The site on this target, an ABM domain-containing protein from Candidatus Tectomicrobia, poses a mixed chemical problem. Its strands and helices present leucines and phenylalanines alongside arginines, a lysine and glutamates, so a binder has to cover nonpolar surface while accommodating charges of both signs. The binder here is a 124-residue nanobody, numbered sequentially along its chain rather than by an antibody convention.

Target sequence: MLTFTAKLTIKAGYEDEFECIMRMAVPKVREEPGNHAYIFHRSTDNPRVFMFYEVYENEEAFTAHRAHLKEMGIDLRALLDGSPALEFYEKLL

Starting nanobody: QVQLQQSGGGLVQAGGSLRLSCAASGRYFRLQDMGWFRQAPGKEREFVGGIDSTGTTITYADSVRGRFTISRDDAKATVYLQMNSLKPEDTAVYYCATAIPLWGFGRESDFNIWGQGTQVTVSS

Structure prediction before any mutation:
């Protein structure tokens, strides 16, 4: 299992657009055979900060996920303020 | 957490060749897109080329296309820049960088972990 969080900061004024697009995309990501979790969060302290909790079967499943987003026309890099911060985890229980 | 360890570089005559290496620490090399950048004195850092996590998408700046080759060795967690037919204008500090982009192949702005750089000097 590949487990990570992705923390993103969105450019001021683009937060609602980002949320709207991802609210439509999340159910489609959860349909991916290799996706085990895709949970979308917004920070309670900073309205420009969002976090995804993501779990994939393996690295190939994550590669397929990126291809799936491309097929859907989802590339939100222009909305980002800086780079995503990814943190990887090992499931212990 | 990835750290990048660069090696190679040095002084070479015009027309010569060098090979730079960039070894990644950590567990997730197979997810990482890798890029090569360079910065000449008094100039902005520029993209040289990149290779995606699968090794199937390789891109080059126009100024190096046909002379430079990028490859990766997943078993050694290492990316290489083979530089052939070197010119004095290739003189720069060369950096490797890595990203795990969420959307497609990494663009220059996605690279957030950088090696410390290695000097390449091409004499005429």
């Amino acid at each position: 299992m590949l487990t990570f969080t992705a923390k993103l900061t969105i450019k001021a004024g683009y937060e609602d657009e980002f949320e709207c697009i991802m609210r439509m995309a999340v159910p489609k990501v959860r349909e991916e055979p290799g996706n085990h979790a895709y949970i979308f969060h917004r920070s309670t302290d900073n309205p420009r900060v969002f976090m995804f909790y993501e779990v994939y079967e393996n690295e190939e499943a994550f590669t397929a996920h990126r291809a799936h987003l491309k097929e859907m026309g989802i590339d939100l890099r222009a909305l980002l303020d800086g780079s995503p911060a990814l943190e990887f985890y090992e499931k212990l229980l | 957490q990835v750290q990048l360890q660069q090696s190679g570089g040095g002084l070479v005559q015009a027309g010569g060749s060098l090979r730079l290496s960039c070894a990644a620490s950590g567990r997730y090399f197979r997810l990482q897109d890798m890029g090569w950048f360079r910065q000449a004195p008094g100039k902005e850092r520029e993209f040289v080329g990149g290779i995606d996590s699968t090794g199937t998408t390789i891109t080059y700046a126009d100024s190096v296309r046909g002379r430079f080759t990028i490859s990766r060795d997943d078993a050694k967690a290492t990316v290489y820049l083979q530089m052939n037919s070197l010119k004095p204008e290739d003189t720069a500090v060369y950096y490797c960088a890595t990203a795990i982009p969420l959307w497609g192949f990494g663009r220059e702005s996605d690279f957030n972990i950088w090696g410390q750089g290695t000097q390449v000097t091409v004499s005429s």

All structures and outcomes below come from computational prediction, and none has been measured.

In the starting model, the nanobody's CDR3 lays I100, L102 and W103 against nonpolar target residues, with W103 reaching L8, F18, I74, L76 and L80, among others. CDR1 covers target L2 and F88, and S53 in CDR2 hydrogen-bonds to target R66. Each round mutates the nanobody and compares the result with the baseline, the best design up to that point.

Round 1 tests D110W in CDR3, where the aspartate forms a salt bridge with target R77. With D110W in place, the target is predicted to be engaged far worse than by the baseline. The model cannot place the variant reliably, so its contacts are unknown. Exchanging a small counter-charge for a bulky neutral ring plausibly costs both the ion pair and the local fit.

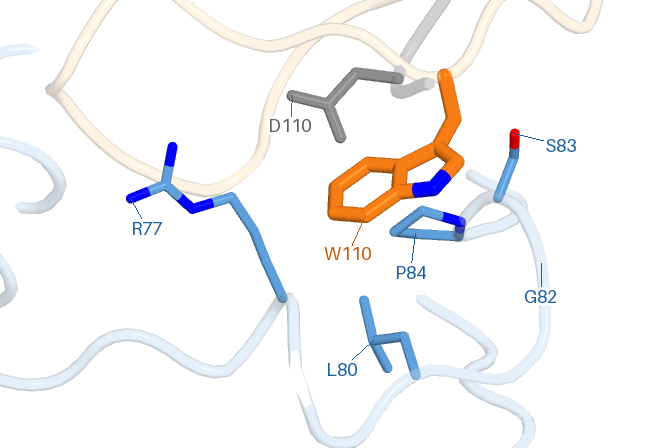
Close-up of D110W with target R77, L80, G82, S83 and P84, showing the old side chain in gray, the new one in orange and target residues in blue. In every panel, a dashed line is a polar contact in that particular model; only those that persist from model to model count as bonds in the text.

Round 2 introduces G104E at a CDR3 glycine that only grazes target R66. The G104E variant probably binds much less strongly, according to the model. The glutamate lies near target R66 and R77 without pairing with either, and contacts disappear between nanobody Y28, S53 and W103 and target L2, R66 and F18, respectively. Such scattered losses suggest that the loop shifts when it gives up glycine's small size and flexibility.

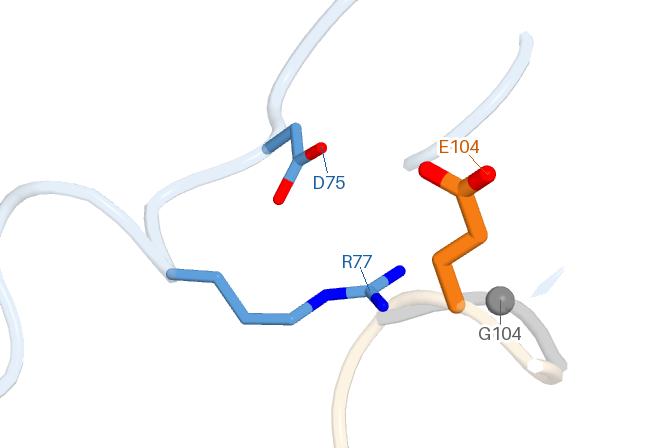
Close-up of G104E with target D75 and R77.

Round 3 makes Y28F in CDR1, whose tyrosine rests against target L2 and F88. Under Y28F, predicted affinity for the target goes down. Phenylalanine keeps the same partners, and nanobody R30 even adds a salt bridge to target E60, so the contacts do not explain the decline.

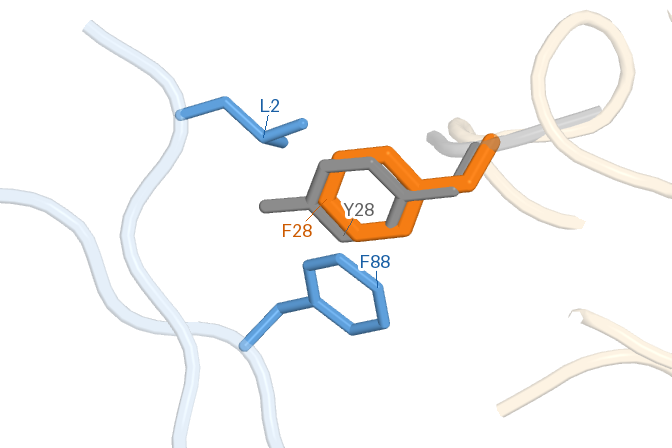
Close-up of Y28F with target L2 and F88.

In round 4, G106D replaces a CDR3 glycine at the edge of contact with target R77. If G106D goes ahead, the baseline is expected to be the better binder. The aspartate does form a salt bridge with R77, but nanobody L102 leaves target A6, L8 and L86. The new ion pair seems to come at the expense of more valuable hydrophobic burial.

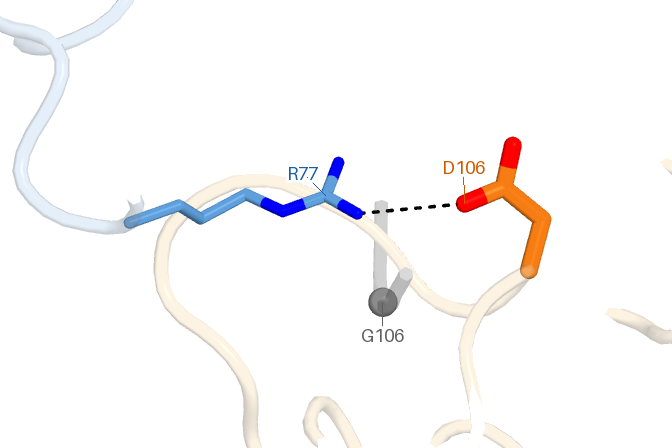
Close-up of G106D with target R77, the old binder superimposed on the new pose.

Round 5 tests D33N in CDR1, where the aspartate makes only marginal contact with target R66. With D33N in place, modelled engagement of the target is far worse than for the baseline. No dependable binding arrangement emerges. Asparagine is nearly the same size, so the likely cause is the lost charge, which may attract R66 even without a close salt bridge.

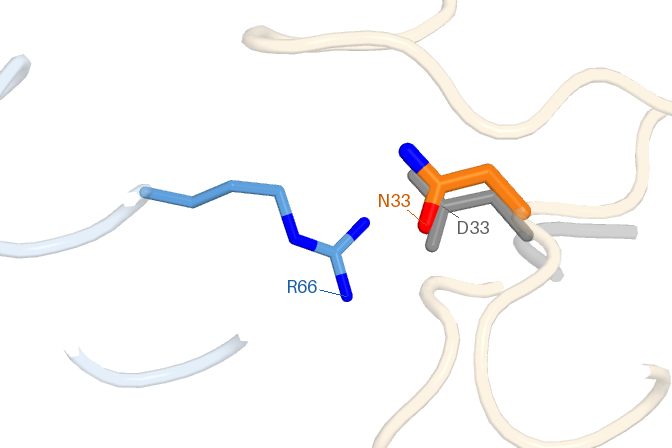
Close-up of D33N with target R66.

Round 6 combines P101L and G104H in CDR3. The proline's backbone hydrogen-bonds to target R66, which the glycine just brushes. The double variant is predicted to bind less strongly. L101 meets target F62, R66, P84 and L86, while H104 lies loosely near R77. However, nanobody I100 loses target F62, and L102 loses A6 and L8. The added leucine may displace its neighbours, although the two mutations cannot be judged separately.

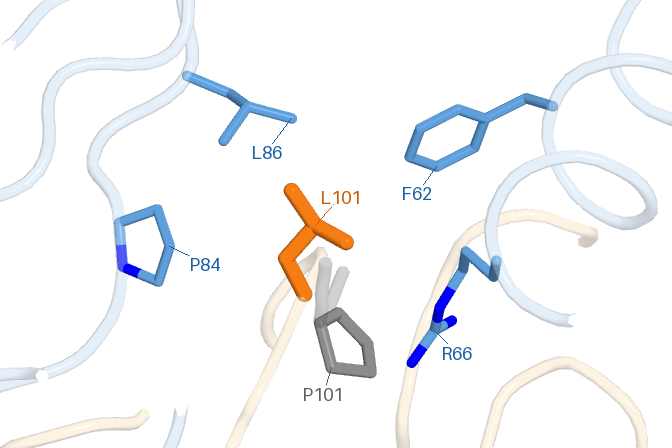
Close-up of P101L with target F62, R66, P84 and L86.

Round 7 makes I100F, at a CDR3 isoleucine seated against target F62, L86 and F88. Under I100F, computed affinity falls. The ring retains L86 and F88 but not F62, nanobody P101 loses its bond to target R66, and L102 withdraws from target A6 and L8. A larger, flat side chain apparently keeps the adjoining loop from settling.

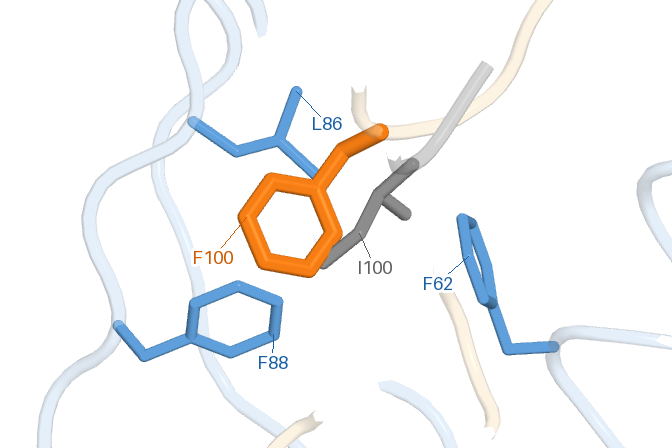
Close-up of I100F with target F62, L86 and F88.

Round 8 tests G106A, returning to the CDR3 glycine that skims target R77. If G106A goes ahead, the baseline is predicted to be outperformed, and the variant takes its place. Alanine itself makes no persistent target contact. Nanobody R107 and D110 gain hydrogen bonds to target G82 and S83, respectively, while I100 loses target F62 and W103 its backbone bond to R77. The benefit is probably indirect: a methyl group may restrain the loop without the pull of aspartate's charge.

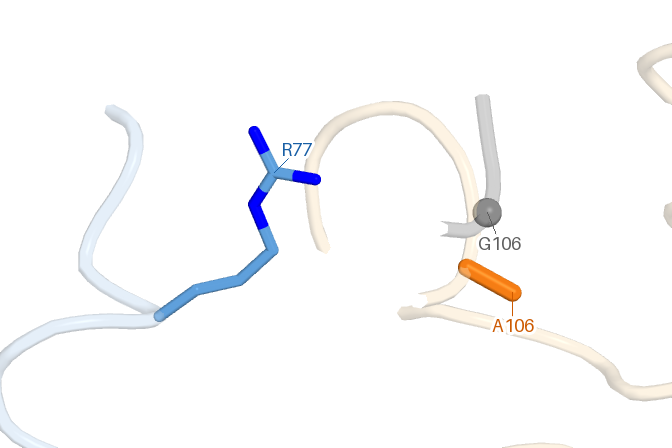
Close-up of G106A with target R77.

Round 9 pairs R30L in CDR1 with P101Q in CDR3. In the baseline, the arginine forms salt bridges with target E59 and E60, and the proline's backbone bonds to target R66. With both in place, the target is predicted to be engaged better, and both are carried forward. L30 lies against E59 and E60, with backbone hydrogen bonds to target E59 and T63, and Q101 preserves the bond to R66. Nanobody D33 now forms a salt bridge with R66, and T56 and T57 bond to target K70, although several contacts lapse, including nanobody R27 with target E90. Closer seating along the target's helix may explain the gain, which cannot be assigned to either mutation alone.

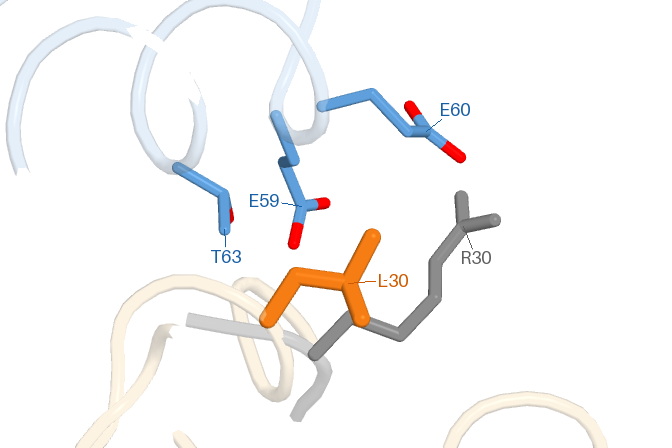
Close-up of R30L with target E59, E60 and T63.

Round 10 introduces S109D at a CDR3 serine that now scarcely meets target S83. The S109D variant probably binds more strongly, by the model's estimate, and becomes the baseline. The aspartate only approaches target R77 and S83, but nanobody Q101 gains a hydrogen bond to R77 and L102 recovers target L86, while F105 gives up its backbone bond to R77. The extra negative charge may ease repulsion between target R77 and the nanobody's nearby R107.

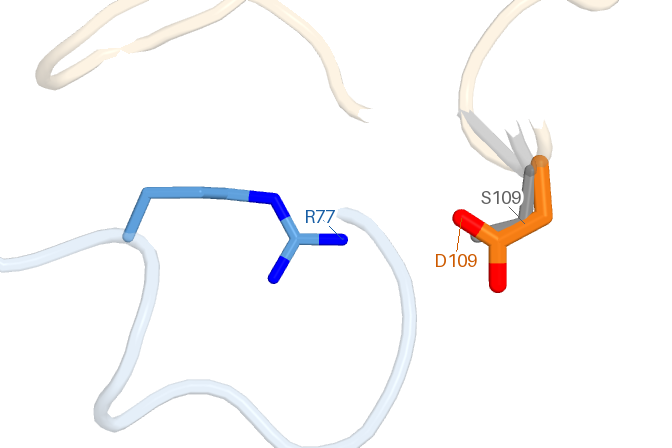
Close-up of S109D with target R77.

Round 11 combines D52L and T56S in CDR2. The aspartate is in slight contact with target R66, and the threonine hydrogen-bonds to target K70. Under this pair of mutations, expected affinity goes down. L52 remains peripheral to R66, S56 has no lasting partner, and nanobody T54 loses its contact with R66. Removing an acid from a basic neighbourhood is a plausible cause, but this round does not separate the mutations.

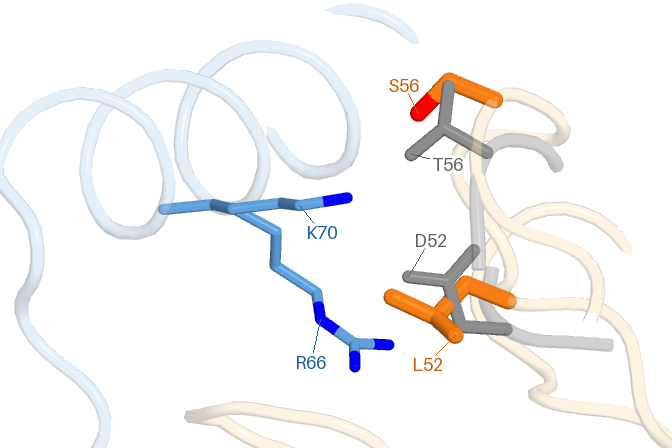
Close-up of T56S and D52L with target R66 and K70.

Round 12 tests I100Y, where the CDR3 isoleucine now contacts target L86 and F88. If I100Y goes ahead, the baseline is predicted to remain the better binder. Tyrosine keeps those partners, but nanobody L102 loses target L86 and Q101 its hydrogen bond to target R77. As with phenylalanine, the ring seems to fit at its neighbours' expense.

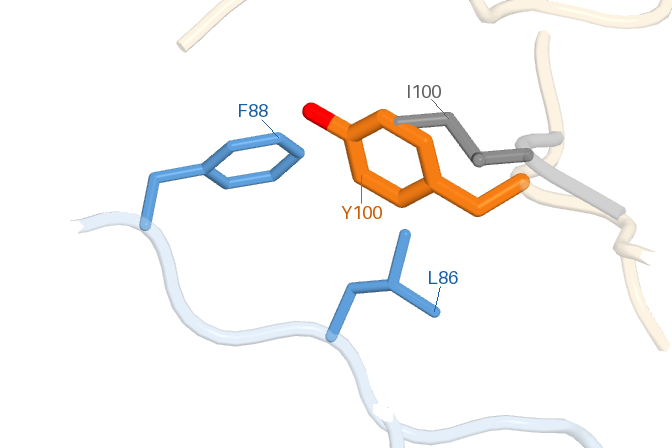
Close-up of I100Y with target L86 and F88.

Round 13 joins Y28N in CDR1 to R107Y in CDR3. The tyrosine covers target L2 and F88, and the arginine lies against target R77 despite their like charges. With these mutations in place, the target is modelled as less well engaged than by the baseline. N28 keeps F88 and gains a backbone bond to target E59, but leaves L2. Y107 stays against R77, while nanobody Q101 loses its bond there. Any relief of repulsion appears outweighed, though either mutation could be responsible.

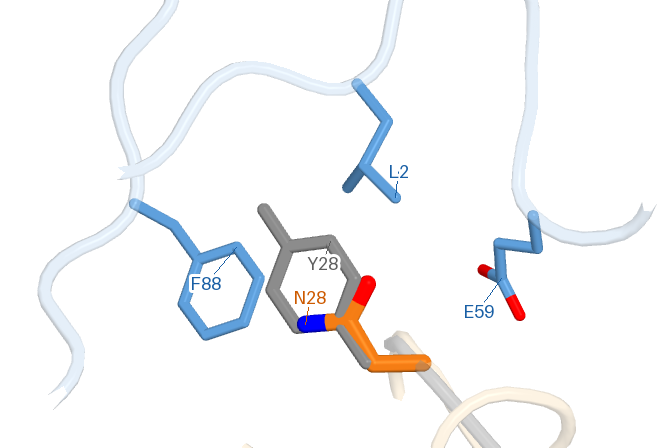
Close-up of Y28N with target L2, E59 and F88.

Round 14 makes L31A, at a CDR1 leucine nestled among target L2, E59, F62 and F88. The L31A variant is predicted to bind much less strongly. Alanine retains F62 and makes a backbone bond to E59 but cannot reach L2 or F88, and nanobody L102 also loses F62. The leucine probably fills a hydrophobic space that a methyl group leaves open.

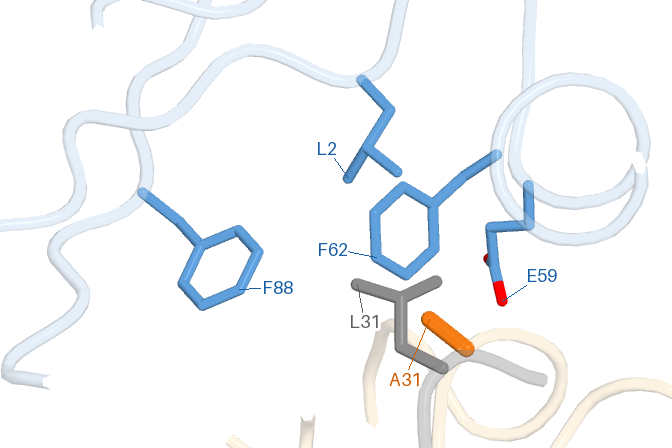
Close-up of L31A with target L2, E59, F62 and F88.

Round 15 tests L30Y in CDR1, where leucine lies against target E59 and E60 and bonds through its backbone to E59 and T63. Under L30Y, predicted affinity drops sharply. Tyrosine touches only E59, the backbone bonds vanish, and nanobody T54 parts from target R66 and A67. The rigid ring probably holds this side of the nanobody away from the helix.

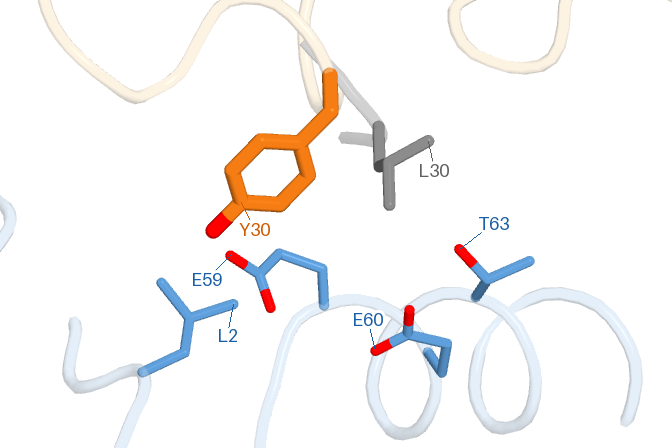
Close-up of L30Y with target L2, E59, E60 and T63.

Round 16 introduces D110N at the CDR3 aspartate, which now both pairs with target R77 and hydrogen-bonds to S83. If D110N goes ahead, the baseline is expected to be by far the better binder. Asparagine keeps the bond to S83 but not the salt bridge, and nanobody T54 and T56 lose contacts with the target's helix. Since the shape hardly changes, the result points to charge.

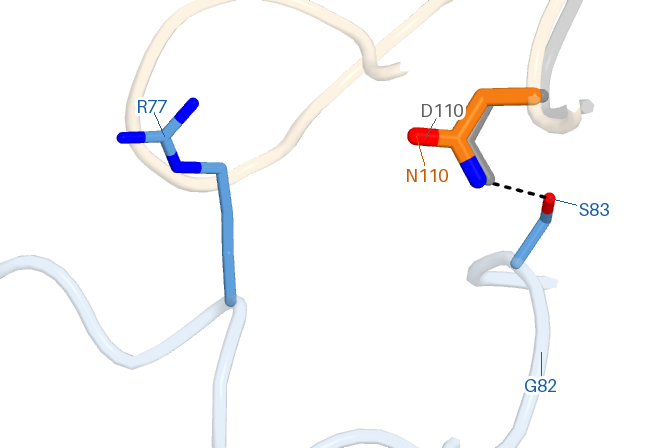
Close-up of D110N with target R77, G82 and S83.

Round 17 tests T56S alone, at the CDR2 threonine bonded to target K70. With T56S in place, the target is predicted to be engaged about as well as by the baseline, which is retained. Serine keeps the hydrogen bond, and nanobody D109 forms a salt bridge with target R77. The threonine methyl seems dispensable, which implicates D52L, alone or in combination, in the round 11 decline.

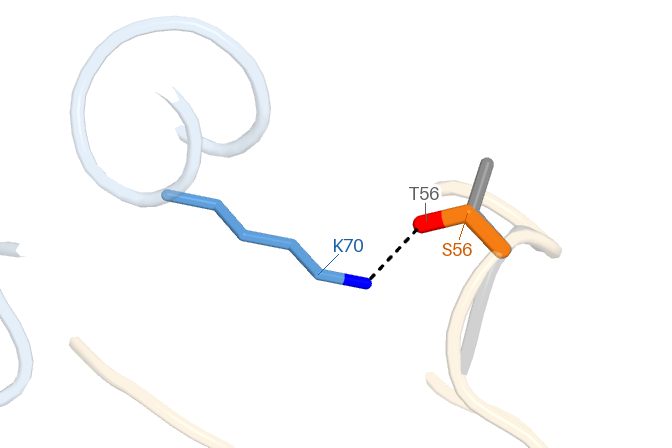
Close-up of T56S with target K70.

Round 18 makes D110S, again at the aspartate that holds target R77 and S83. The D110S variant probably binds far less strongly, as modelled. Serine loses R77 and hardly reaches S83, while nanobody L102 and W103 lose target F62 and M22, respectively. Large, similar-sized and small neutral replacements all fare poorly here, suggesting that the carboxylate helps anchor CDR3.

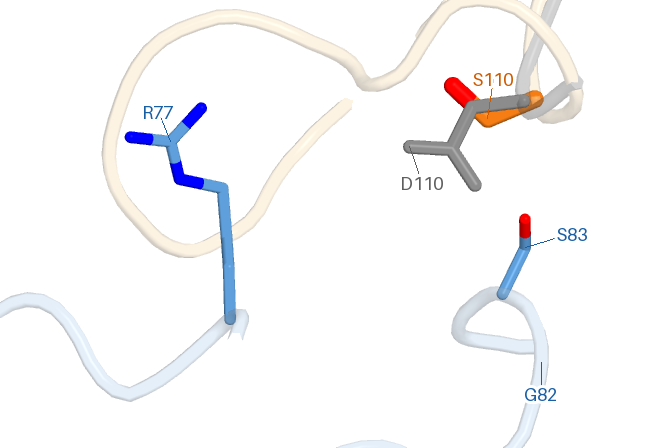
Close-up of D110S with target R77, G82 and S83.

The best design overall is the round 10 baseline, carrying R30L, P101Q, G106A and S109D. It is predicted to bind far better than the starting nanobody, and its interface is modelled with confidence.

Final nanobody: QVQLQQSGGGLVQAGGSLRLSCAASGRYFLLQDMGWFRQAPGKEREFVGGIDSTGTTITYADSVRGRFTISRDDAKATVYLQMNSLKPEDTAVYYCATAIQLWGFAREDDFNIWGQGTQVTVSS

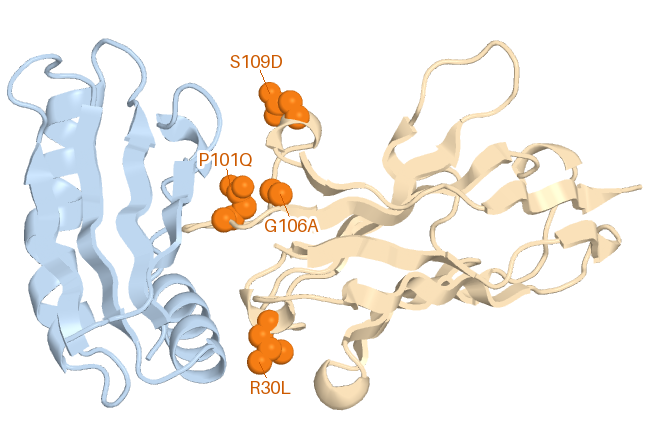
The whole final complex, with the target in pale blue, the nanobody in pale orange and side chains that differ from the start as orange spheres.

For this target, the predictions favor closely fitted hydrophobic side chains flanked by acids. Nanobody L102 covers target F4, A6, L8, F62, P84 and L86, and W103 reaches a nonpolar cluster including F18, M22, F52 and L80. Neither is mutated here, so their importance is inferred from contacts. Around target L2, L86 and F88, the models prefer the nanobody's tyrosine at 28, leucine at 31 and isoleucine at 100. Leucine at 30, adopted together with glutamine at 101, suits the helix bearing target E59 and T63.

Among polar positions, the predictions favor nanobody D110 opposite target R77, D109 nearby, and D33, probably with D52, near target R66. Either threonine or serine at 56 serves target K70. CDR3 fares best with glycine at 104 and alanine at 106. The changes to avoid are neutralizing D33 or D110, shrinking L31, placing aromatic rings at 30 or 100, and adding acids at 104 or 106, since even a new salt bridge can accompany weaker predicted binding when the hydrophobic contacts loosen.